# Residue replacements in a minibinder against PhoU

The target was the phosphate-specific transport system accessory protein PhoU from Pseudomonadota.

Target sequence: MEKSDLSHHILSRYNDDLERVRTNVLQMGGFVEEQLKQAVTALVQGDSRLGEQVARGDQKVNAMEVSIDDDCSRILATRSPAASDLRLIVAVIKTITDLERIGDEAEKIGYIGSRLAAVERPADRYREIKHLGRLVGDMVHEALDAFARLDPEGAVAIAKKDRLVDEEFEAIQRQCITFMMEDPRTIRRALDVLWVARALERIGDHAKNVCEYVVYMVHGKDIRHLSMEDVEKHLQSRSQRQQESLPPAR

Starting binder sequence: SLKEELEKIKEKAKEANEELYEYIKKITDALLDYEFKDEEEEEEAVELLISIFKYLAKEILKKIQ

In silico complex, binder last:
């Protein structure tokens, strides 16, 4: 048995394992993104059946997370991943946790949306949830796209949008409290809206975390504690070093 | 517990202002009807109530002045 033949089979199977993990993360991400879209749609349109369907979707998300986590654990236990492949596996483990959290928040939105469908609908009160839902949904989509393309500059641009989410949430909070003061009969419905807005804000936070894992995966820098200005400086400095030096060993 | 934390906040509202108390009472009654998944969600509910409390207190104090 020749050494080169055995090495080729081992390396090929290892690369297949890594590619399958990446593919499965993106499949989980796509499912969670669709669940979020359906949750917001159910609330905005008053579709109680769709809301209940989304609220029950968490079992599939949990199964995807467990399956990917098991694959990552198996690769770590049976292989000797190089530094860049180790960063990929670490980023995947962190990413699937945040994707599961997004799914959990989408389940909450679906449940509340189905409850709101049974109550008299204010014509304009869900307009702000529709807007925030679109903003957050776009962040999730773009974060997963940056993950797929290994695009850290794109990831930083998307992470900056978290401020827009925070600002929109605070505006919705003020509006809900104003409605509660103007008509105490609206308190329960306003709480439901505010809880949904909080869930959407948390989803935005999780999308930002995924963006941070893209930067870590490509550059080996944990940026969760840095400002976006500092992250941009880091990315510029690393780009200059790559132009001026040989690539680092794996 | 959630119920104990909500009662503490209600008592603080009652000591501060009767109008504030009436809002906080209705809000806490609504929160007790929620089905929370775990202790983490219960803690979120308390944090949300405190945020609402602060905003309501501030707005009610403006009316007095």
């Amino acid at each position: 048995m020749e050494k080169s033949d055995l090495s080729h089979h081992i390396l090929s199977r290892y690369n297949d394992d890594l590619e399958r993990v990446r593919t499965n993360v993106l499949q989980m991400g796509g499912f969670v993104e669709e669940q979020l879209k359906q949750a917001v749609t159910a609330l905005v349109q008053g579709d109680s059946r769709l809301g209940e369907q989304v609220a029950r979707g968490d079992q599939k998300v949990n199964a995807m997370e467990v399956s990917i986590d098991d694959d990552c654990s198996r690769i770590l236990a049976t292989r000797s991943p190089a530094a860049s492949d180790l960063r990929l596996i670490v980023a995947v483990i962190k990413t699937i946790t945040d994707l599961e959290r997004i799914g959990d928040e989408a389940e909450k939105i679906g449940y509340i949306g189905s409850r709101l469908a049974a109550v008299e609908r204010p014509a304009d009160r869900y307009r702000e949830i529709k807007h925030l839902g679109r903003l957050v949904g776009d962040m999730v989509h773009e974060a997963l796209d940056a993950f797929a393309r290994l695009d850290p500059e794109g990831a930083v641009a998307i992470a900056k949008k978290d401020r827009l989410v925070d600002e929109e949430f605070e505006a919705i909070q003020r509006q809900c409290i104003t409605f509660m003061m103007e008509d105490p009969r609206t308190i329960r419905r306003a709480l439901d809206v505010l809880w949904v807005a909080r869930a959407l804000e948390r989803i935005g936070d999780h999308a930002k975390n995924v963006c941070e894992y893209v930067v870590y995966m490509v550059h080996g820098k944990d940026i969760r504690h840095l400002s976006m200005e500092d992250v941009e400086k880091h990315l510029q400095s690393r780009s200059q070093r790559q132009q001026e030096s040989l690539p680092p060993a794996r | 517990s959630l119920k104990e934390e909500l009662e503490k906040i209600k008592e603080k509202a009652k000591e501060a202002n009767e109008e504030l108390y009436e809002y906080i009472k209705k809000i806490t009654d609504a929160l007790l009807d929620y089905e929370f998944k775990d202790e983490e969600e219960e803690e979120e509910a308390v944090e949300l109530l405190i945020s609402i409390f602060k905003y309501l207190a501030k707005e009610i104090l403006k009316k007095i002045q």

All structures and binding outcomes described here were predicted from modelled interfaces, not measured.

## Trial 1: Lys26 to Leu, Ala57 to Lys

In the starting binder, Lys26 in helix 2 rested against target Ile187, while Ala57 in helix 3 had no lasting contact. (Residues numbered above 100 are always the target's, and the others the binder's.) The two replacements were predicted to improve binding and were kept. Leu26 still met Ile187, and Lys57 gained no partner. Leucine probably suited this nonpolar neighbour better, although neither replacement was tested alone.

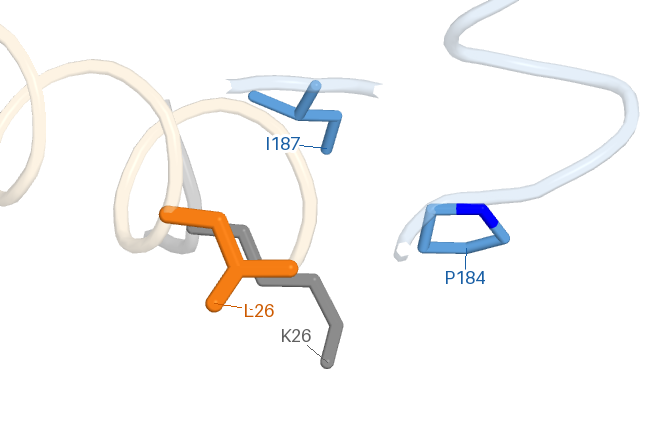
Lys26 to Leu near target Pro184 and Ile187, with the old side chain gray, the new one orange and target residues blue. Only one of the repeated predictions is pictured each time, with dashes for its possible hydrogen bonds; the text counts only contacts that most of the models share.

## Trial 2: Glu40 to Ile, Glu41 to Arg

These helix 3 glutamates formed salt bridges with target Arg101 and Lys108, respectively. Computed binding went down on replacing them, so both were retained. Ile40 reached Trp195, Arg41 found no stable partner, and binder Lys37 lost its bridge to Asp104. Removing two acids and adding a positive charge beside basic target residues may have been unfavorable.

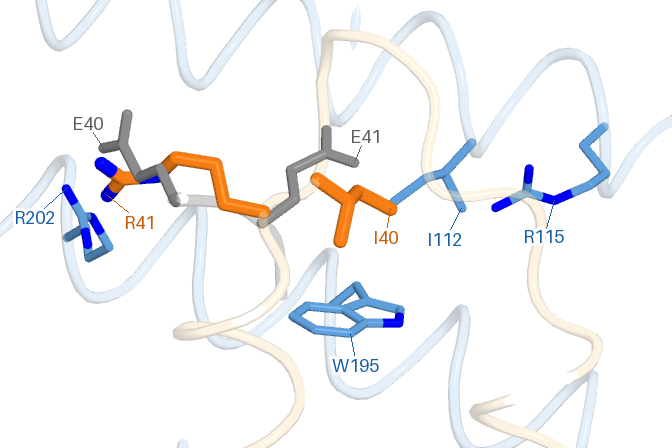
Glu40 to Ile and Glu41 to Arg, with the old binder overlaid on the new pose, near target Ile112, Arg115, Trp195 and Arg202.

## Trial 3: Tyr34 to Met, Glu35 to Pro, Leu48 to Met

In the binder's loop, Tyr34 touched target Trp195 and hydrogen-bonded to Arg115 and Asp192, while Glu35 had no regular partner. Leu48 in helix 3 lay against Leu194 and Trp195. The variant was predicted to bind better and became the best design so far. Both methionines preserved the nonpolar contacts, and Pro35 added one with Tyr111. Better packing or a stiffer loop may have outweighed the lost hydrogen bonds.

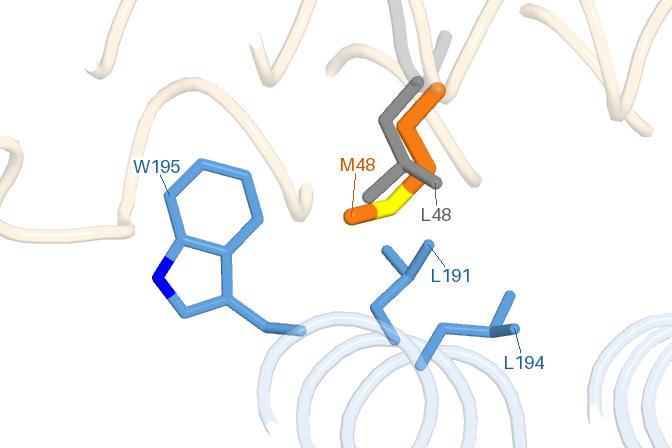
Leu48 to Met beside target Leu191, Leu194 and Trp195.

## Trial 4: Ala30 to Ser, Phe36 to Ile

Ala30 in helix 2 sat against target Arg188, and Phe36 in the loop against Trp195. The replacements were predicted to impair binding and were dropped. Ser30 only grazed the target, and although Ile36 still touched Trp195, binder Glu44 no longer did. Poorer packing around the tryptophan was one possible cause.

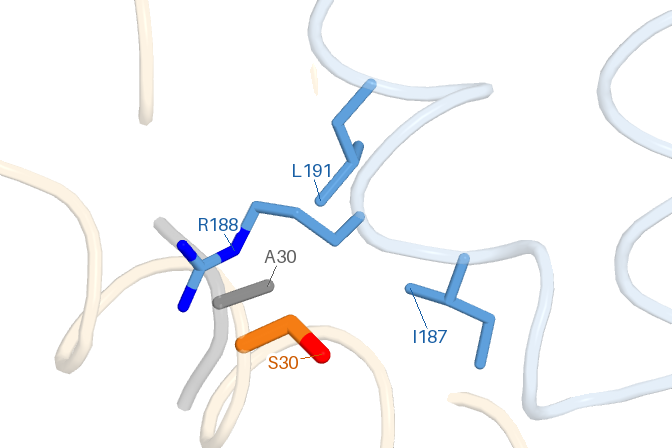
Ala30 to Ser near target Ile187, Arg188 and Leu191.

## Trial 5: Met48 to Asp, Ile52 to Gly, Tyr55 to Thr

Along helix 3, Met48 contacted target Leu194 and Trp195, Ile52 met Ile177 and Leu194, and Tyr55 covered Arg174 and Ile177. This variant was predicted to bind worse and was set aside. Asp48 gained a salt bridge to Arg198 but left Trp195, Gly52 made little contact, and Thr55 kept only Arg174. The smaller residues probably sacrificed too much nonpolar packing, and glycine may have destabilized the helix.

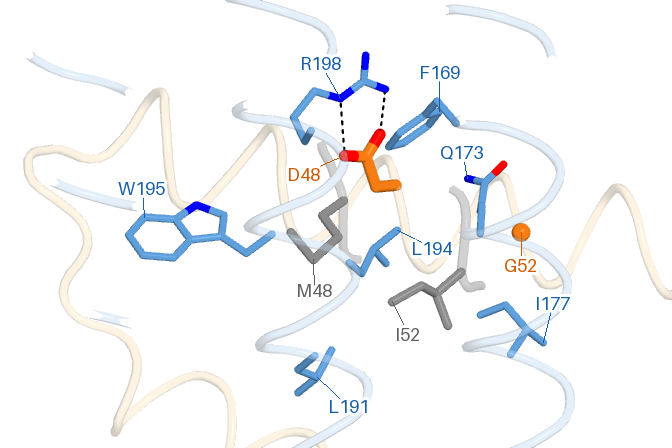
Met48 to Asp and Ile52 to Gly near target Gln173, Ile177, Leu194, Trp195 and Arg198.

## Trial 6: Leu26 to Tyr, Glu44 to Phe

Leu26 touched target Ile187. Glu44 in helix 3 bridged Lys108 and Arg202 and rested on Trp195, though it lay near the like-charged Glu105. With the two aromatics, computed binding went down, and neither was kept. Tyr26 added Pro184, while Phe44 turned to Phe169 and Arg198. These contacts apparently did not make up for the glutamate's salt bridges.

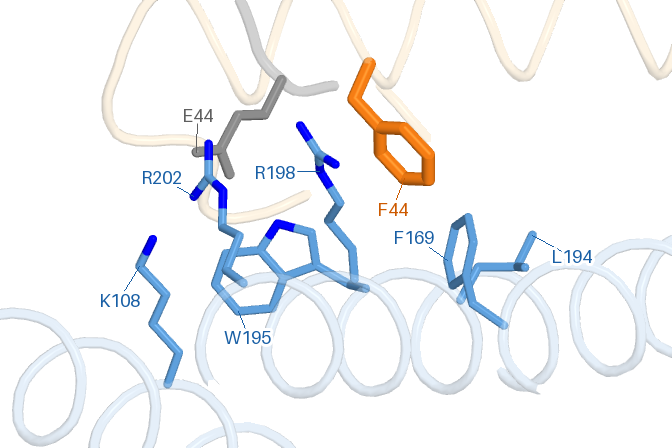
Glu44 to Phe among target Lys108, Phe169, Trp195, Arg198 and Arg202.

## Trial 7: Leu26 to Ile, Asp33 to Ala, Glu59 to Phe

In helix 2, Leu26 met target Ile187 and Asp33 formed a salt bridge with Arg188; in helix 3, Glu59 touched Met181. The variant was predicted to bind far worse and was discarded. Ile26 and Phe59 kept the same partners, but Ala33 scarcely reached Arg188, which also lost contact with binder Ala30. Releasing this arginine plausibly contributed, as may the loss of a bridge from binder Glu47 to Arg198.

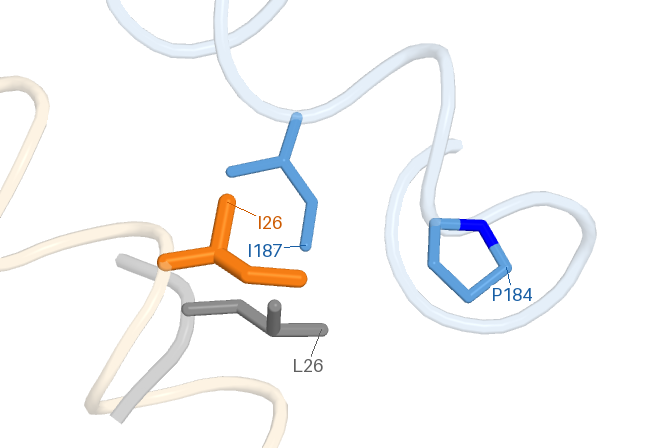
Leu26 to Ile beside target Pro184 and Ile187.

## Trial 8: Glu44 to Tyr, Ile52 to Met

Glu44 paired with target Lys108 and Arg202, and Ile52 lay against Ile177 and Leu194. Replacing them was predicted to impair binding, so both stayed. Tyr44 hydrogen-bonded to Gln173 and touched Trp195 and Arg198, while Met52 exchanged Leu194 for Met180. The missing salt bridges were again a likely cost, possibly compounded by the shift away from Leu194.

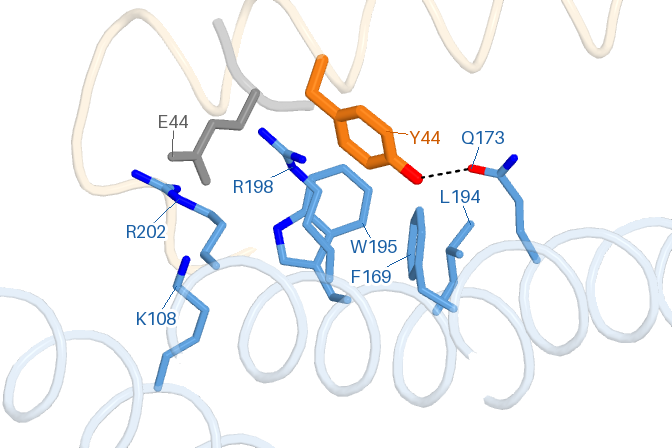
Glu44 to Tyr near target Lys108, Gln173, Trp195, Arg198 and Arg202.

## Trial 9: Tyr23 to Ile, Ala30 to Gln, Tyr55 to Asp

Tyr23 in helix 2 lay on target Met181 and hydrogen-bonded to its backbone. Ala30 touched Arg188, and Tyr55 covered Arg174 and Ile177. Computed binding went down, and the replacements were not adopted. Ile23 met Met181 and Ile187 without the hydrogen bond, while Gln30 and Asp55 formed new ones with Asp192 and Gln173, respectively. The lost backbone bond and a charge beside nonpolar Ile177 may have outweighed these gains.

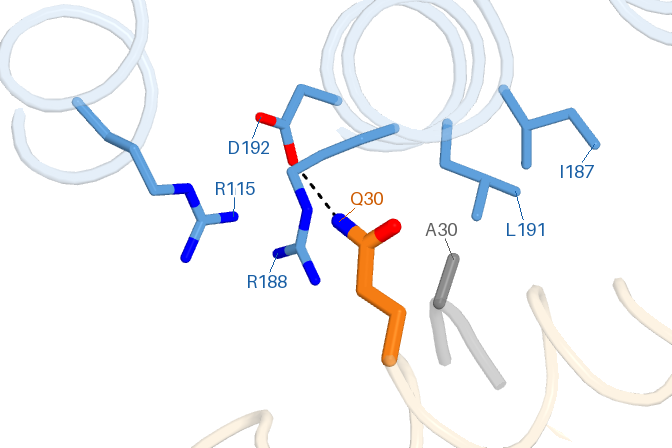
Ala30 to Gln near target Arg188, Leu191 and Asp192.

## Trial 10: Tyr23 to His, Ala30 to Thr

Tyr23 held its hydrogen bond to target Met181, and Ala30 adjoined Arg188. The replacements left computed binding about the same, and the best design so far stood. His23 touched Met181 without the bond, whereas Thr30 spanned Ile187, Arg188 and Leu191. Broader packing there may have offset losses elsewhere.

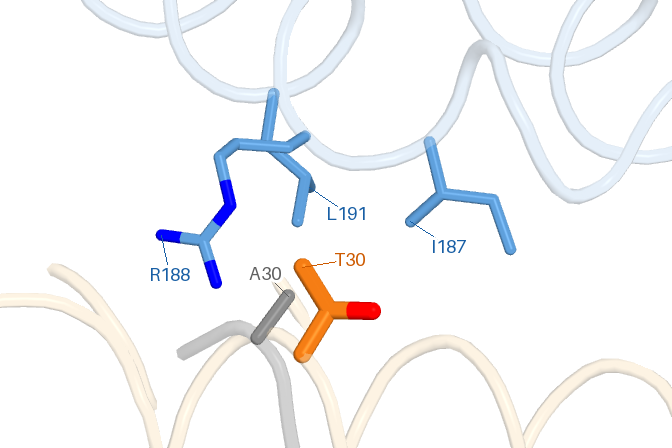
Ala30 to Thr beside target Ile187, Arg188 and Leu191.

## Trial 11: Glu5 to Lys, Leu56 to Met

Glu5 in helix 1 had no persistent contact, while Leu56 in helix 3 met target Ile177 and Met181. Computed binding went up, and both replacements were carried forward. Met56 kept those partners and added Met180, and binder Ile60 now reached Met181. Fuller nonpolar packing was the likelier explanation, though Lys5, which gained no contact, could have acted indirectly.

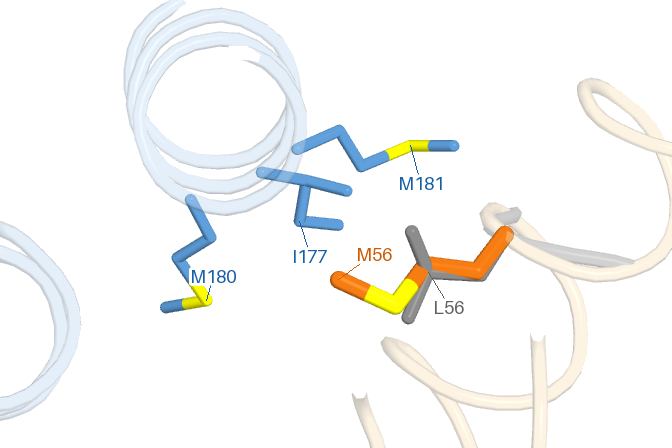
Leu56 to Met beside target Ile177, Met180 and Met181.

## Trial 12: Ala30 to Val, Ile52 to Val

Ala30 contacted target Arg188, and Ile52 spanned Ile177 and Leu194. The double valine variant was predicted to bind worse and was dropped. Val30 added Leu191, but Val52 fell short of Leu194. Binder Leu31 also left Leu191, and Met34 and Glu44 left Trp195, suggesting a looser hydrophobic interface.

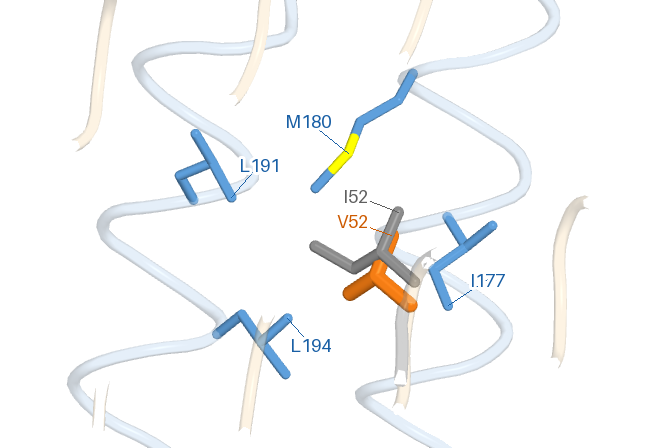
Ile52 to Val near target Ile177, Met180, Leu191 and Leu194.

## Trial 13: Asp33 to Trp, Met34 to Val, Met48 to Lys

Asp33 paired with target Arg188, both methionines touched Trp195, and Met48 also met Leu194. Computed binding went down sharply, and the set was rejected. The binder adopted a different pose, with Trp33 only brushing Arg198 and Arg202, and Val34 and Lys48 making no lasting contact. Losing the salt bridge while placing a charge at a nonpolar site probably disfavored the original arrangement.

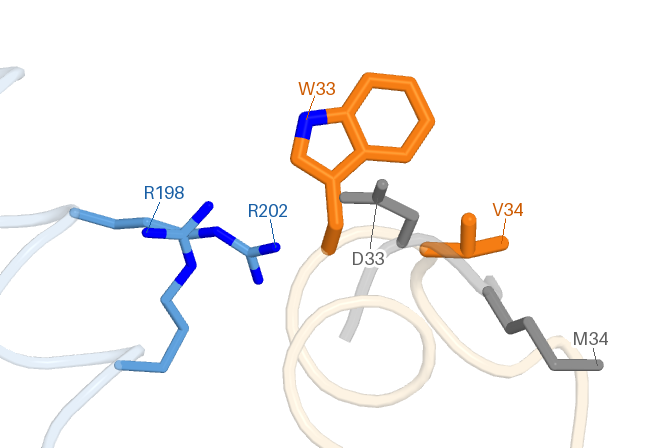
Asp33 to Trp and Met34 to Val, with the old binder overlaid on the new pose, near target Arg198 and Arg202.

## Trial 14: Ala30 to Ile, Phe36 to Trp, Tyr55 to Ser

Ala30 touched target Arg188, Phe36 met Trp195, and Tyr55 lay across Arg174 and Ile177. The variant was predicted to bind about as well as the best design so far and did not displace it. Ile30 added Ile187 and Leu191, Trp36 stayed on Trp195, and Ser55 kept Ile177. Added packing may have balanced the salt bridges lost by binder Lys37, Glu40 and Glu41.

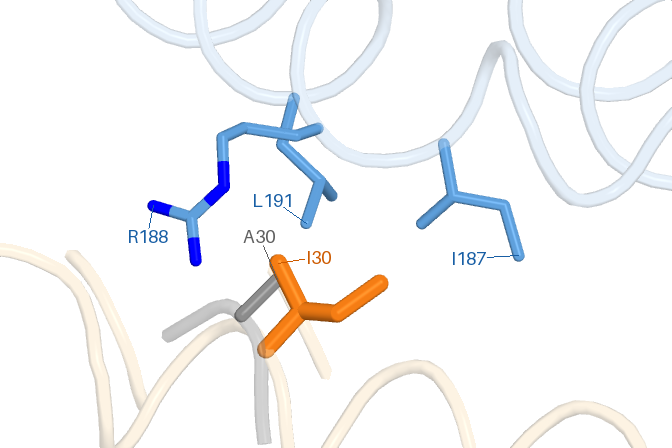
Ala30 to Ile beside target Ile187, Arg188 and Leu191.

## Trial 15: Ala30 to Asp, Met34 to Ile, Glu44 to Leu

Ala30 adjoined target Arg188, Met34 and Glu44 touched Trp195, and Glu44 also bridged Lys108 and Arg202. The replacements were predicted to impair binding greatly and were discarded. Asp30 formed a salt bridge with Arg188, but Ile34 hardly reached Trp195, and Leu44 kept only the tryptophan. Binder Pro35 also left Tyr111. Weaker loop packing and the lost Glu44 bridges probably acted together.

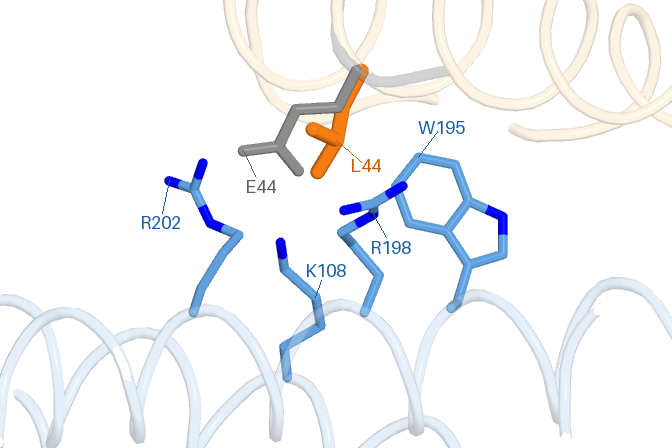
Glu44 to Leu among target Lys108, Trp195, Arg198 and Arg202.

## Trial 16: Met48 to Trp, Tyr55 to Trp

Met48 sat against target Leu194 and Trp195, and Tyr55 against Arg174 and Ile177. With two tryptophans, the design was predicted to bind far worse, and neither was kept. Both preserved the old contacts, with Trp48 adding Arg198 and Trp55 adding Met181, while binder Ala45 lost Trp195 and Glu40 lost Arg101. Crowding was possible, but the contacts did not explain so large a drop.

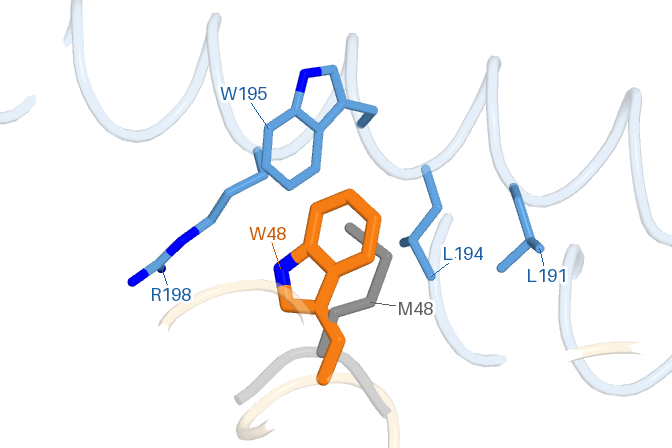
Met48 to Trp near target Leu191, Leu194, Trp195 and Arg198.

## The final design and the target's preferences

The best design overall came from trial 11 and was predicted to bind far better than the start. It carried Glu5 to Lys, Lys26 to Leu, Tyr34 to Met, Glu35 to Pro, Leu48 to Met, Leu56 to Met and Ala57 to Lys.

Final binder sequence: SLKEKLEKIKEKAKEANEELYEYIKLITDALLDMPFKDEEEEEEAVEMLISIFKYMKKEILKKIQ

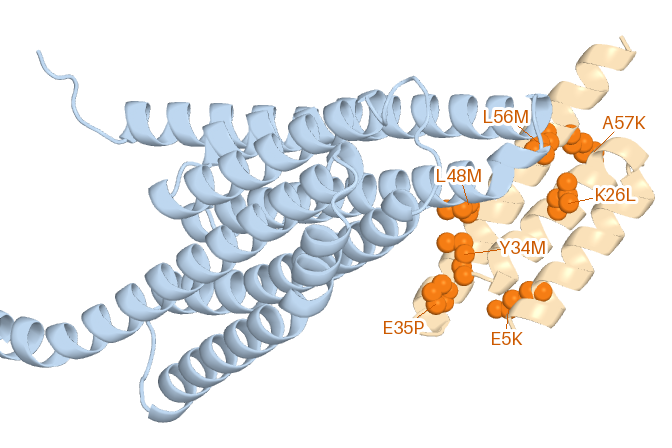
The final complex, with the target pale blue, the binder pale orange and side chains that differ from the start shown as orange spheres.

Because replacements were always combined, preferences at single positions remain inferences. The predictions favored a nonpolar binder face: Leu26, Ile27 and Leu31 over target Ile187 and Leu191; Met34, Phe36 and Met48 around Trp195; Pro35 on Tyr111; Ile52 reaching Ile177 and Leu194; and Met56 against Met180 and Met181. They also favored acids facing the target's basic residues, especially Asp33 at Arg188 and Glu44 at Lys108 and Arg202, with weaker evidence for Glu40 and Glu41. Binder position 30 accommodated alanine, threonine or isoleucine.

The predictions disfavored designs that removed those acids, put a charged or very bulky side chain at binder position 48, or gave up the contact between binder position 52 and target Leu194.